Designing a nanobody against a bacterial glutaredoxin

How does a protein grip a surface where oily side chains and negative charges sit side by side? Covering hydrocarbon releases water and is usually favorable, but covering a carboxylate or a backbone amide is costly unless a new partner replaces that water. Our target, a bacterial glutaredoxin, presents this mixture across helices, strands and loops.

Target sequence: MSDVKERIEKILEEHKAVLFMKGTPSFPQCGFSMRASAILQELGADYFAVDVLEDPEIREGIKVFGNWPTIPQLYVNKELLGGSDILMEMFETGELKAALEA

Starting nanobody: EVQLVESGGGLVQAGGSLRLSCAASGSIEGIFLQRWYRQAPGKQRELVASIIKSGVEFYVDSVKGRFTISRDNAENTLYLQMNSLKPEDTAVYYCWDREKREPATEYWGQGTQVTVSS

Structure prediction before any mutation:
Amino acid sequence: MSDVKERIEKILEEHKAVLFMKGTPSFPQCGFSMRASAILQELGADYFAVDVLEDPEIREGIKVFGNWPTIPQLYVNKELLGGSDILMEMFETGELKAALEA
Amino acid sequence: EVQLVESGGGLVQAGGSLRLSCAASGSIEGIFLQRWYRQAPGKQRELVASIIKSGVEFYVDSVKGRFTISRDNAENTLYLQMNSLKPEDTAVYYCWDREKREPATEYWGQGTQVTVSS
Repeated sequence: MSDVKERIEKILEEHKAVLFMKGTPSFPQCGFSMRASAILQELGADYFAVDVLEDPEIREGIKVFGNWPTIPQLYVNKELLGGSDILMEMFETGELKAALEA
Repeated sequence: EVQLVESGGGLVQAGGSLRLSCAASGSIEGIFLQRWYRQAPGKQRELVASIIKSGVEFYVDSVKGRFTISRDNAENTLYLQMNSLKPEDTAVYYCWDREKREPATEYWGQGTQVTVSS
């Protein structure tokens, strides 16, 4: 398909958990990305963060790849789990912790 | 608009099985997270199982190994296979769908009764 799809697939192959976000966990650039990274930190998750502001092709490509219109996006075992609001909901129920441990 | 209709409930003896279905009608574009909830008399509604569009499944501890959530995308139908049923599984079971957009609309079914006799 496109080079960006293959780049995304490689990232997902190399890391069990990947968060595509605006900014970094240390310096998030939007509230949705900040909330997503804070949730993962609270759970003690080992994850790889991709700052989409540094890579416009990834930024647009990940929306097509995940068929999900917004940033952030969390992937675990190559599968999209959701964005900020869904991740908060899954965190509160225990759904997210279970998915990260699977 | 999405309308959800549950079916497959009924009376079953402990140890038995039931398969619940939740058929969606209308447009299902944008649905991303789907759940089964249950509510026993006098208790709060509780999450039972969920599945996201990618296929990741979640189960609460009380049903792990006994219940299986699944989806038939061609028929727009969500299933809950319930095995090794116990009297404490007695409840009205509801399906629930959520759009992937934020903020999103939630859709609820009317519920189907499951009664497990000892």

None of these binders has been made or assayed, so every structure and outcome is a computed prediction. Residues are numbered sequentially along each chain, not by an antibody scheme.

The nanobody begins with Phe32 of its first binding loop, CDR1, against the target's Leu80, Leu81 and Ile86. Its Arg35 and Ser50 engage the target's Glu95, and its Arg98 pairs with the target's Glu89. Mutations are always in the binder, and each variant is compared with its parent, the best design so far.

1. Basically, changing valine 56 to isoleucine and glutamate 102 to tyrosine pushes predicted binding nowhere. In CDR2, Ile56 rests against the target's Ala99 and Ala102, where valine only grazed Ala99. In CDR3, Tyr102 moves to the target's Pro69 and Thr70, escaping the like charge of Asp85 but giving up hydrogen bonding to the backbone of Asp85 and Ile86. Gains and losses may cancel. The parent stays.

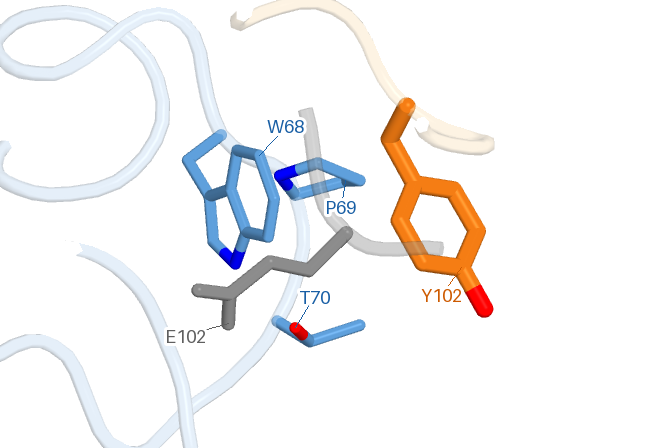
Glutamate 102 to tyrosine near target Trp68, Pro69 and Thr70, with the old side chain gray, the new one orange and target residues blue. Throughout, dashed lines are the polar contacts of just the one model drawn; only those that persist from model to model count as bonds in the text.

2. The mutant with isoleucine 52 to phenylalanine and lysine 100 to leucine is classed as strongly affinity-enhancing in the prediction. Ile52 in CDR2 hardly reached the target's Leu81, whereas the ring spans Leu81, Met90, Glu95 and Ala99. Leu100 in CDR3 keeps lysine's contact with the target's Trp68 and adds Leu80. Both plausibly bury more hydrocarbon, though their shares cannot be separated. This becomes the parent.

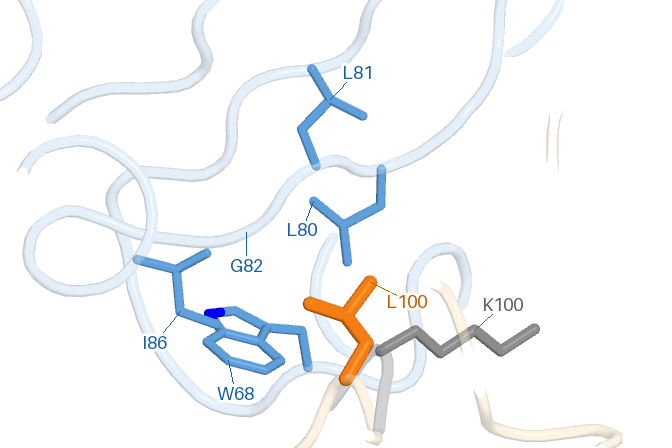
Lysine 100 to leucine, with target Trp68, Leu80, Leu81, Gly82 and Ile86.

3. With serine 54 to asparagine and glutamate 102 to glycine, predicted affinity decreases. Position 54 in CDR2 has no lasting hold on the target before or after. Glu102, which in this parent lies against the target's Trp68 and Pro69, gives way to a backbone-to-backbone hydrogen bond with Asn67. These contacts do not clearly explain the decline, and both mutations are dropped.

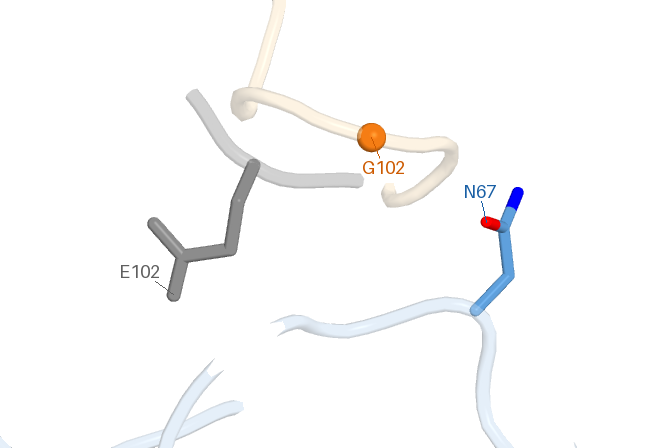
Glutamate 102 to glycine, with target Asn67.

4. Serine 50 to arginine, with arginine 101 to valine, pushes predicted binding sharply downward. No reliable complex emerges, so the new contacts are unknown. In the parent, Ser50 of CDR2 hydrogen-bonds to the target's Glu95, while Arg101 of CDR3 just brushes Trp68. Arginine looks a natural partner for glutamate, but may be too long for a space that serine fits. We keep the parent.

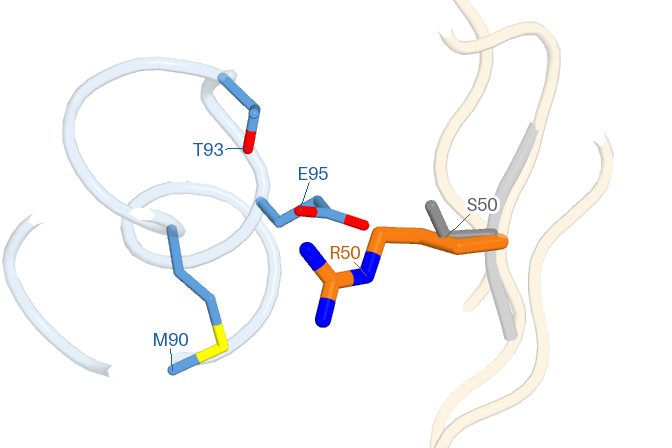
Serine 50 to arginine, laid onto the parent's pose beside target Met90, Thr93 and Glu95.

5. Phenylalanine 32 to isoleucine plus arginine 98 to glycine is classed as affinity-reducing by the model. The ring lay against the target's Leu81 and Ile86, but isoleucine only skims Leu80 and Leu81. Glycine in CDR3 forfeits the salt bridge to the target's Glu89. Either loss could be responsible, since neither brings compensation. The parent stands.

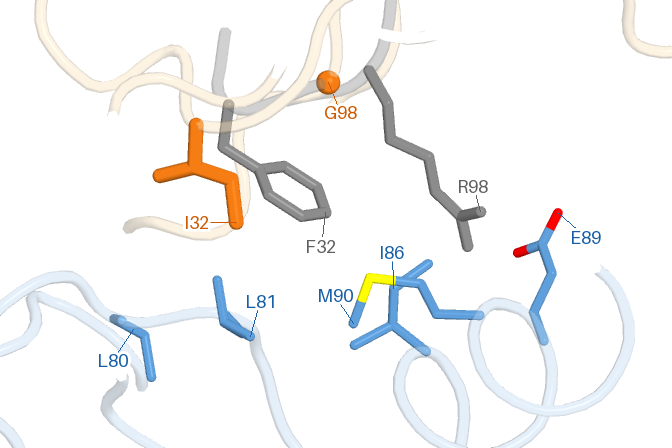
Phenylalanine 32 to isoleucine and arginine 98 to glycine, with target Leu80, Leu81, Ile86, Glu89 and Met90.

6. For arginine 98 to asparagine with leucine 100 to phenylalanine, predicted affinity falls steeply. Phe100 retains the target's Trp68 and Leu80 and adds Gly82, but short, neutral Asn98 merely grazes Ile86. The missing salt bridge to Glu89 is a likely cost, although the larger ring may also fit poorly. Neither mutation is kept.

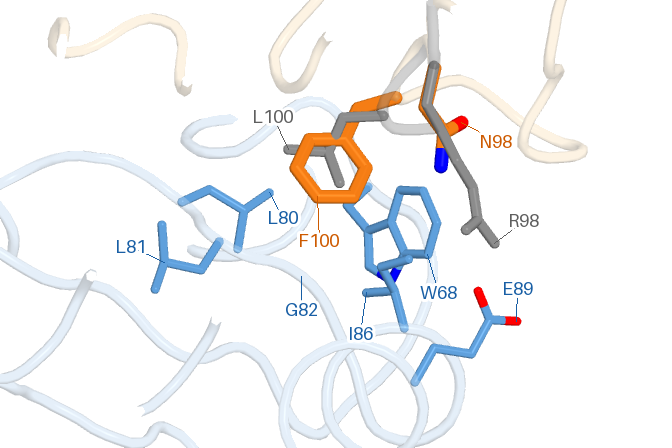
Leucine 100 to phenylalanine and arginine 98 to asparagine, with target Trp68, Leu80, Leu81, Gly82, Ile86 and Glu89.

7. Changing arginine 98 to leucine and arginine 101 to tyrosine drives predicted binding far downward. Leu98 trades the salt bridge for faint contact with the target's Ile86, and Tyr101 only brushes Asn67 and Trp68. The binder's Phe32 and Leu33 also lose hold of the target's Ile86 and Met90, respectively. Hydrocarbon apparently cannot stand in for the charge at 98. The parent remains.

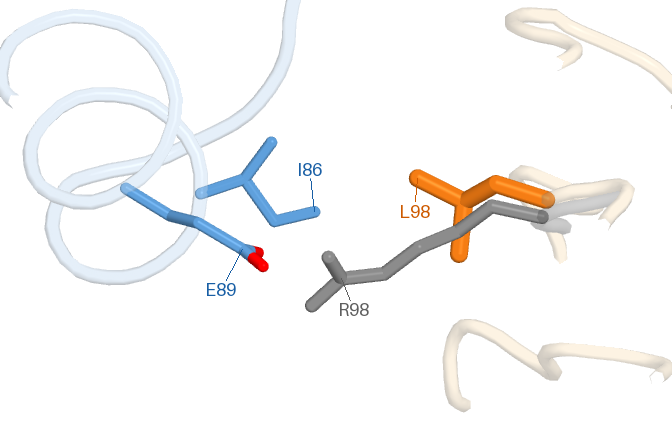
Arginine 98 to leucine, with target Ile86 and Glu89.

8. The mutant carrying phenylalanine 52 to serine and leucine 100 to valine is predicted to be strongly affinity-reducing. Serine abandons the target's Leu81, Met90, Glu95 and Ala99, valine keeps Trp68 but not Leu80, and the nanobody shifts on the target. Shrinking both side chains seems to remove its hydrophobic anchoring. We discard the variant.

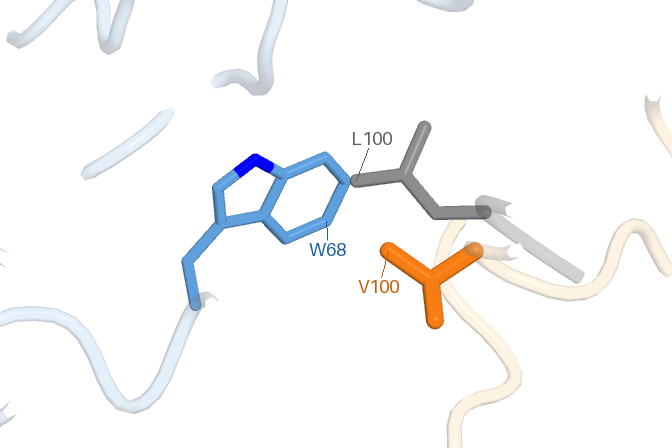
Leucine 100 to valine, with target Trp68.

9. With phenylalanine 58 to histidine and arginine 101 to asparagine, predicted affinity increases. His58 in CDR2 still covers the target's Gly94 and Glu95, and exchanges contact with Ala98 for a hydrogen bond to the backbone of Thr93. Asn101, like arginine, scarcely meets the target's Trp68. A ring that both stacks against the surface and donates a hydrogen bond is an attractive explanation, though untested alone. This is the new parent.

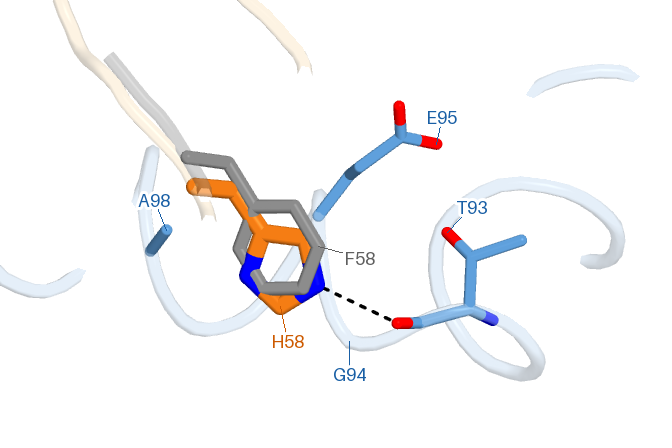
Phenylalanine 58 to histidine, with target Thr93, Gly94, Glu95 and Ala98.

10. Leucine 33 to phenylalanine, with glutamate 102 to isoleucine, sends predicted binding steeply downward. Phe33 in CDR1 keeps the target's Met90 and adds Glu95, while Ile102 meets Pro69 as glutamate did. The contacts offer no clear cause, though the ring might crowd the polar partners of Glu95. The parent is retained.

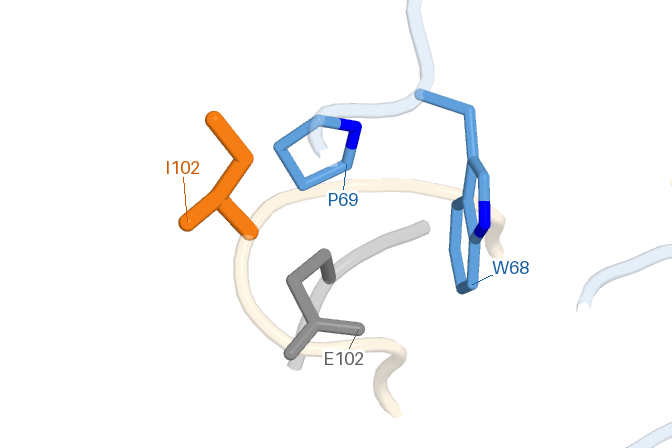
Glutamate 102 to isoleucine, with target Trp68 and Pro69.

11. Arginine 98 to aspartate plus leucine 100 to aspartate falls in the strongly affinity-reducing class of predictions. The model finds no convincing placement. In the parent, these residues lie against the target's Ile86, Trp68 and Leu80, with Glu89 nearby. Carboxylates there would presumably be both costly to bury and repelled. Neither is carried forward.

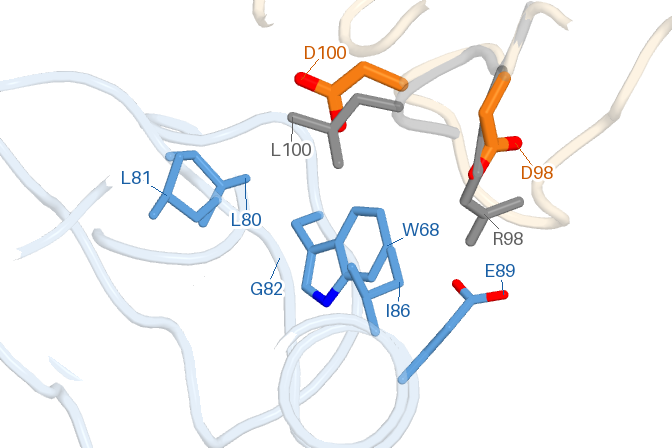
Arginine 98 and leucine 100 to aspartate, laid onto the parent's pose by target Trp68, Leu80, Leu81, Gly82, Ile86 and Glu89.

12. For phenylalanine 32 to asparagine with glutamate 102 to glycine, predicted affinity rises. Asn32 replaces ring contacts with the target's Leu81 and Met90 by hydrogen bonding to the backbone of Leu80 and Leu81. Gly102 leaves the target's Pro69 and bonds backbone to backbone with Asn67, which the binder's Asn101 now also engages. The same glycine accompanied a decline in variant 3, so the gain may come from Asn32 or depend on having Asn101 next door. This becomes the parent.

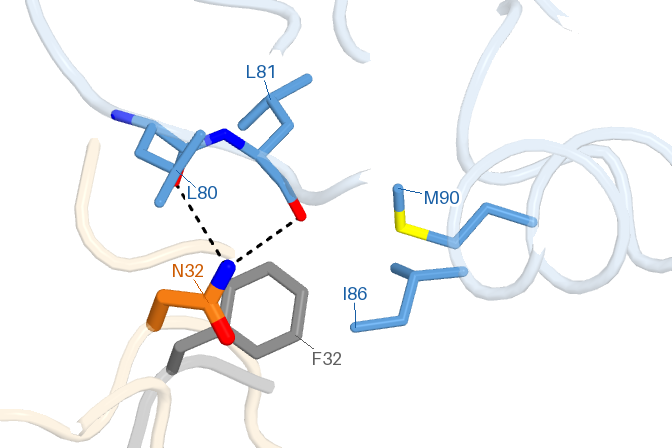
Phenylalanine 32 to asparagine, with target Leu80, Leu81, Ile86 and Met90.

13. Changing leucine 100 to asparagine and alanine 104 to valine nudges nothing in our favor: predicted binding goes down. Asn100 keeps the target's Trp68 and hydrogen-bonds to the backbone of Leu81, but loses Leu80. Position 104 in CDR3 touches the target's Trp68 either way. The new bond probably fails to repay the lost nonpolar burial. The parent stays.

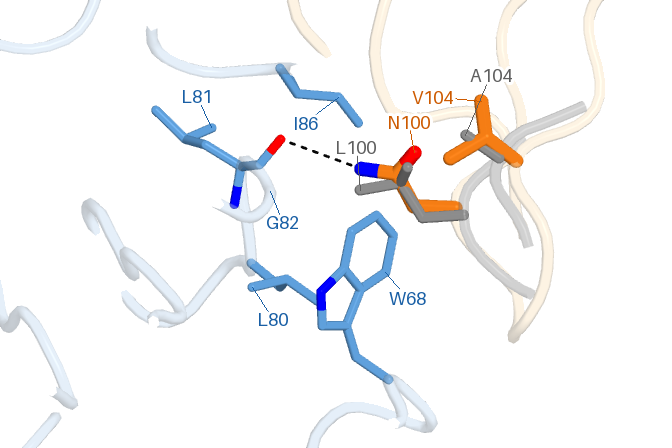
Leucine 100 to asparagine and alanine 104 to valine, with target Trp68, Leu80, Leu81, Gly82 and Ile86.

14. The mutant with phenylalanine 52 to valine and glycine 102 to leucine is computed to be affinity-reducing. Valine only skims the target's Leu81 and Met90, leaving the ring's space underfilled. Leu102 reaches the target's Pro69 but loses the backbone bond to Asn67. Both changes could contribute, and neither is kept.

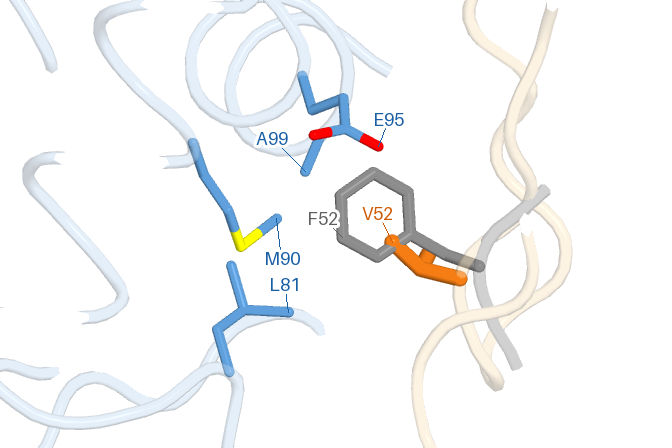
Phenylalanine 52 to valine, with target Leu81, Met90, Glu95 and Ala99.

15. With arginine 35 to asparagine and serine 50 to histidine, predicted affinity drops greatly. No trustworthy complex forms. The parent's Arg35 makes salt bridges to the target's Glu89 and Glu95, and its Ser50 also bonds to Glu95, so the pair of mutations probably deprives these carboxylates of partners while adding bulk. We keep the parent.

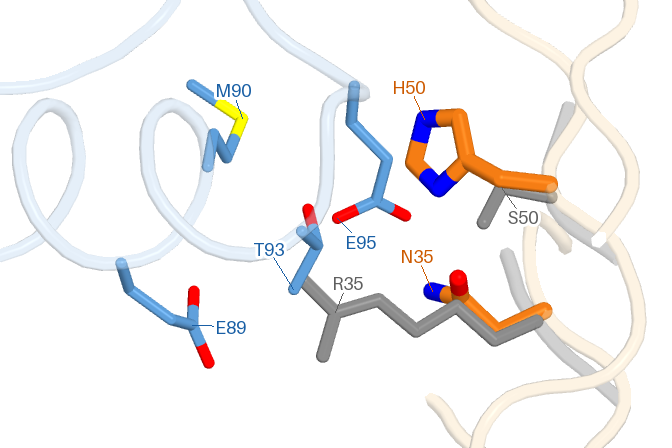
Arginine 35 to asparagine and serine 50 to histidine, laid onto the parent's pose by target Glu89, Met90, Thr93 and Glu95.

16. Serine 50 to tyrosine, with phenylalanine 52 to arginine, pushes predicted binding far downward. The placement is again too uncertain to read. Tyrosine likely overfills serine's niche beside the target's Glu95, and arginine would bring charge to the oily patch around Leu81 and Met90. The parent stands.

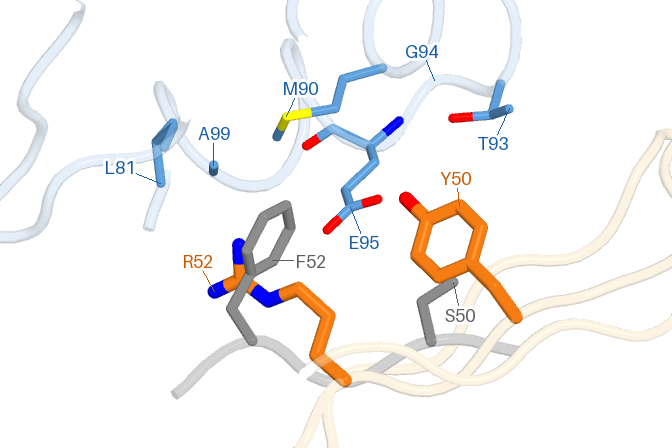
Phenylalanine 52 to arginine and serine 50 to tyrosine, with target Leu81, Met90, Thr93, Gly94, Glu95 and Ala99.

The best design overall is variant 12, which combines Asn32, Phe52, His58, Leu100, Asn101 and Gly102. Its interface is modelled with confidence, and it is predicted to bind far better than the start.

Final nanobody: EVQLVESGGGLVQAGGSLRLSCAASGSIEGINLQRWYRQAPGKQRELVASIFKSGVEHYVDSVKGRFTISRDNAENTLYLQMNSLKPEDTAVYYCWDRELNGPATEYWGQGTQVTVSS

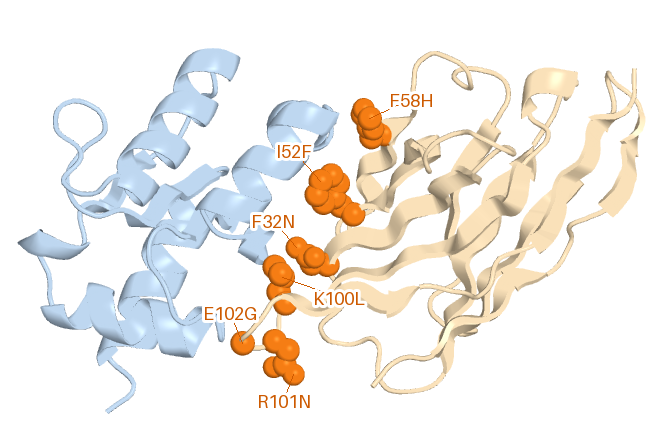
The final complex, target pale blue and binder pale orange, with side chains that differ from the start as orange spheres.

What does this target want? Because the mutations came in pairs, each assignment is an inference. The predictions favor hydrophobic anchors of the right size: an aromatic ring at binder position 52 over the target's Leu81, Met90 and Ala99, and leucine at 100 against Trp68 and Leu80. For the target's Glu89 and Glu95, they favor arginines at 35 and 98 and a small hydroxyl at 50. Around these, they favor hydrogen bonds from Asn32 to the target's Leu80 and Leu81 backbone, from His58 to the Thr93 backbone, and from Asn101 and Gly102 to Asn67.

The predictions argue against enlarging position 50, shrinking the anchors or making them polar, removing the arginines at 35 and 98, and placing carboxylates at 98 and 100. Extra contact alone is no guarantee of improvement, as the larger side chains at 33 and 56 suggest.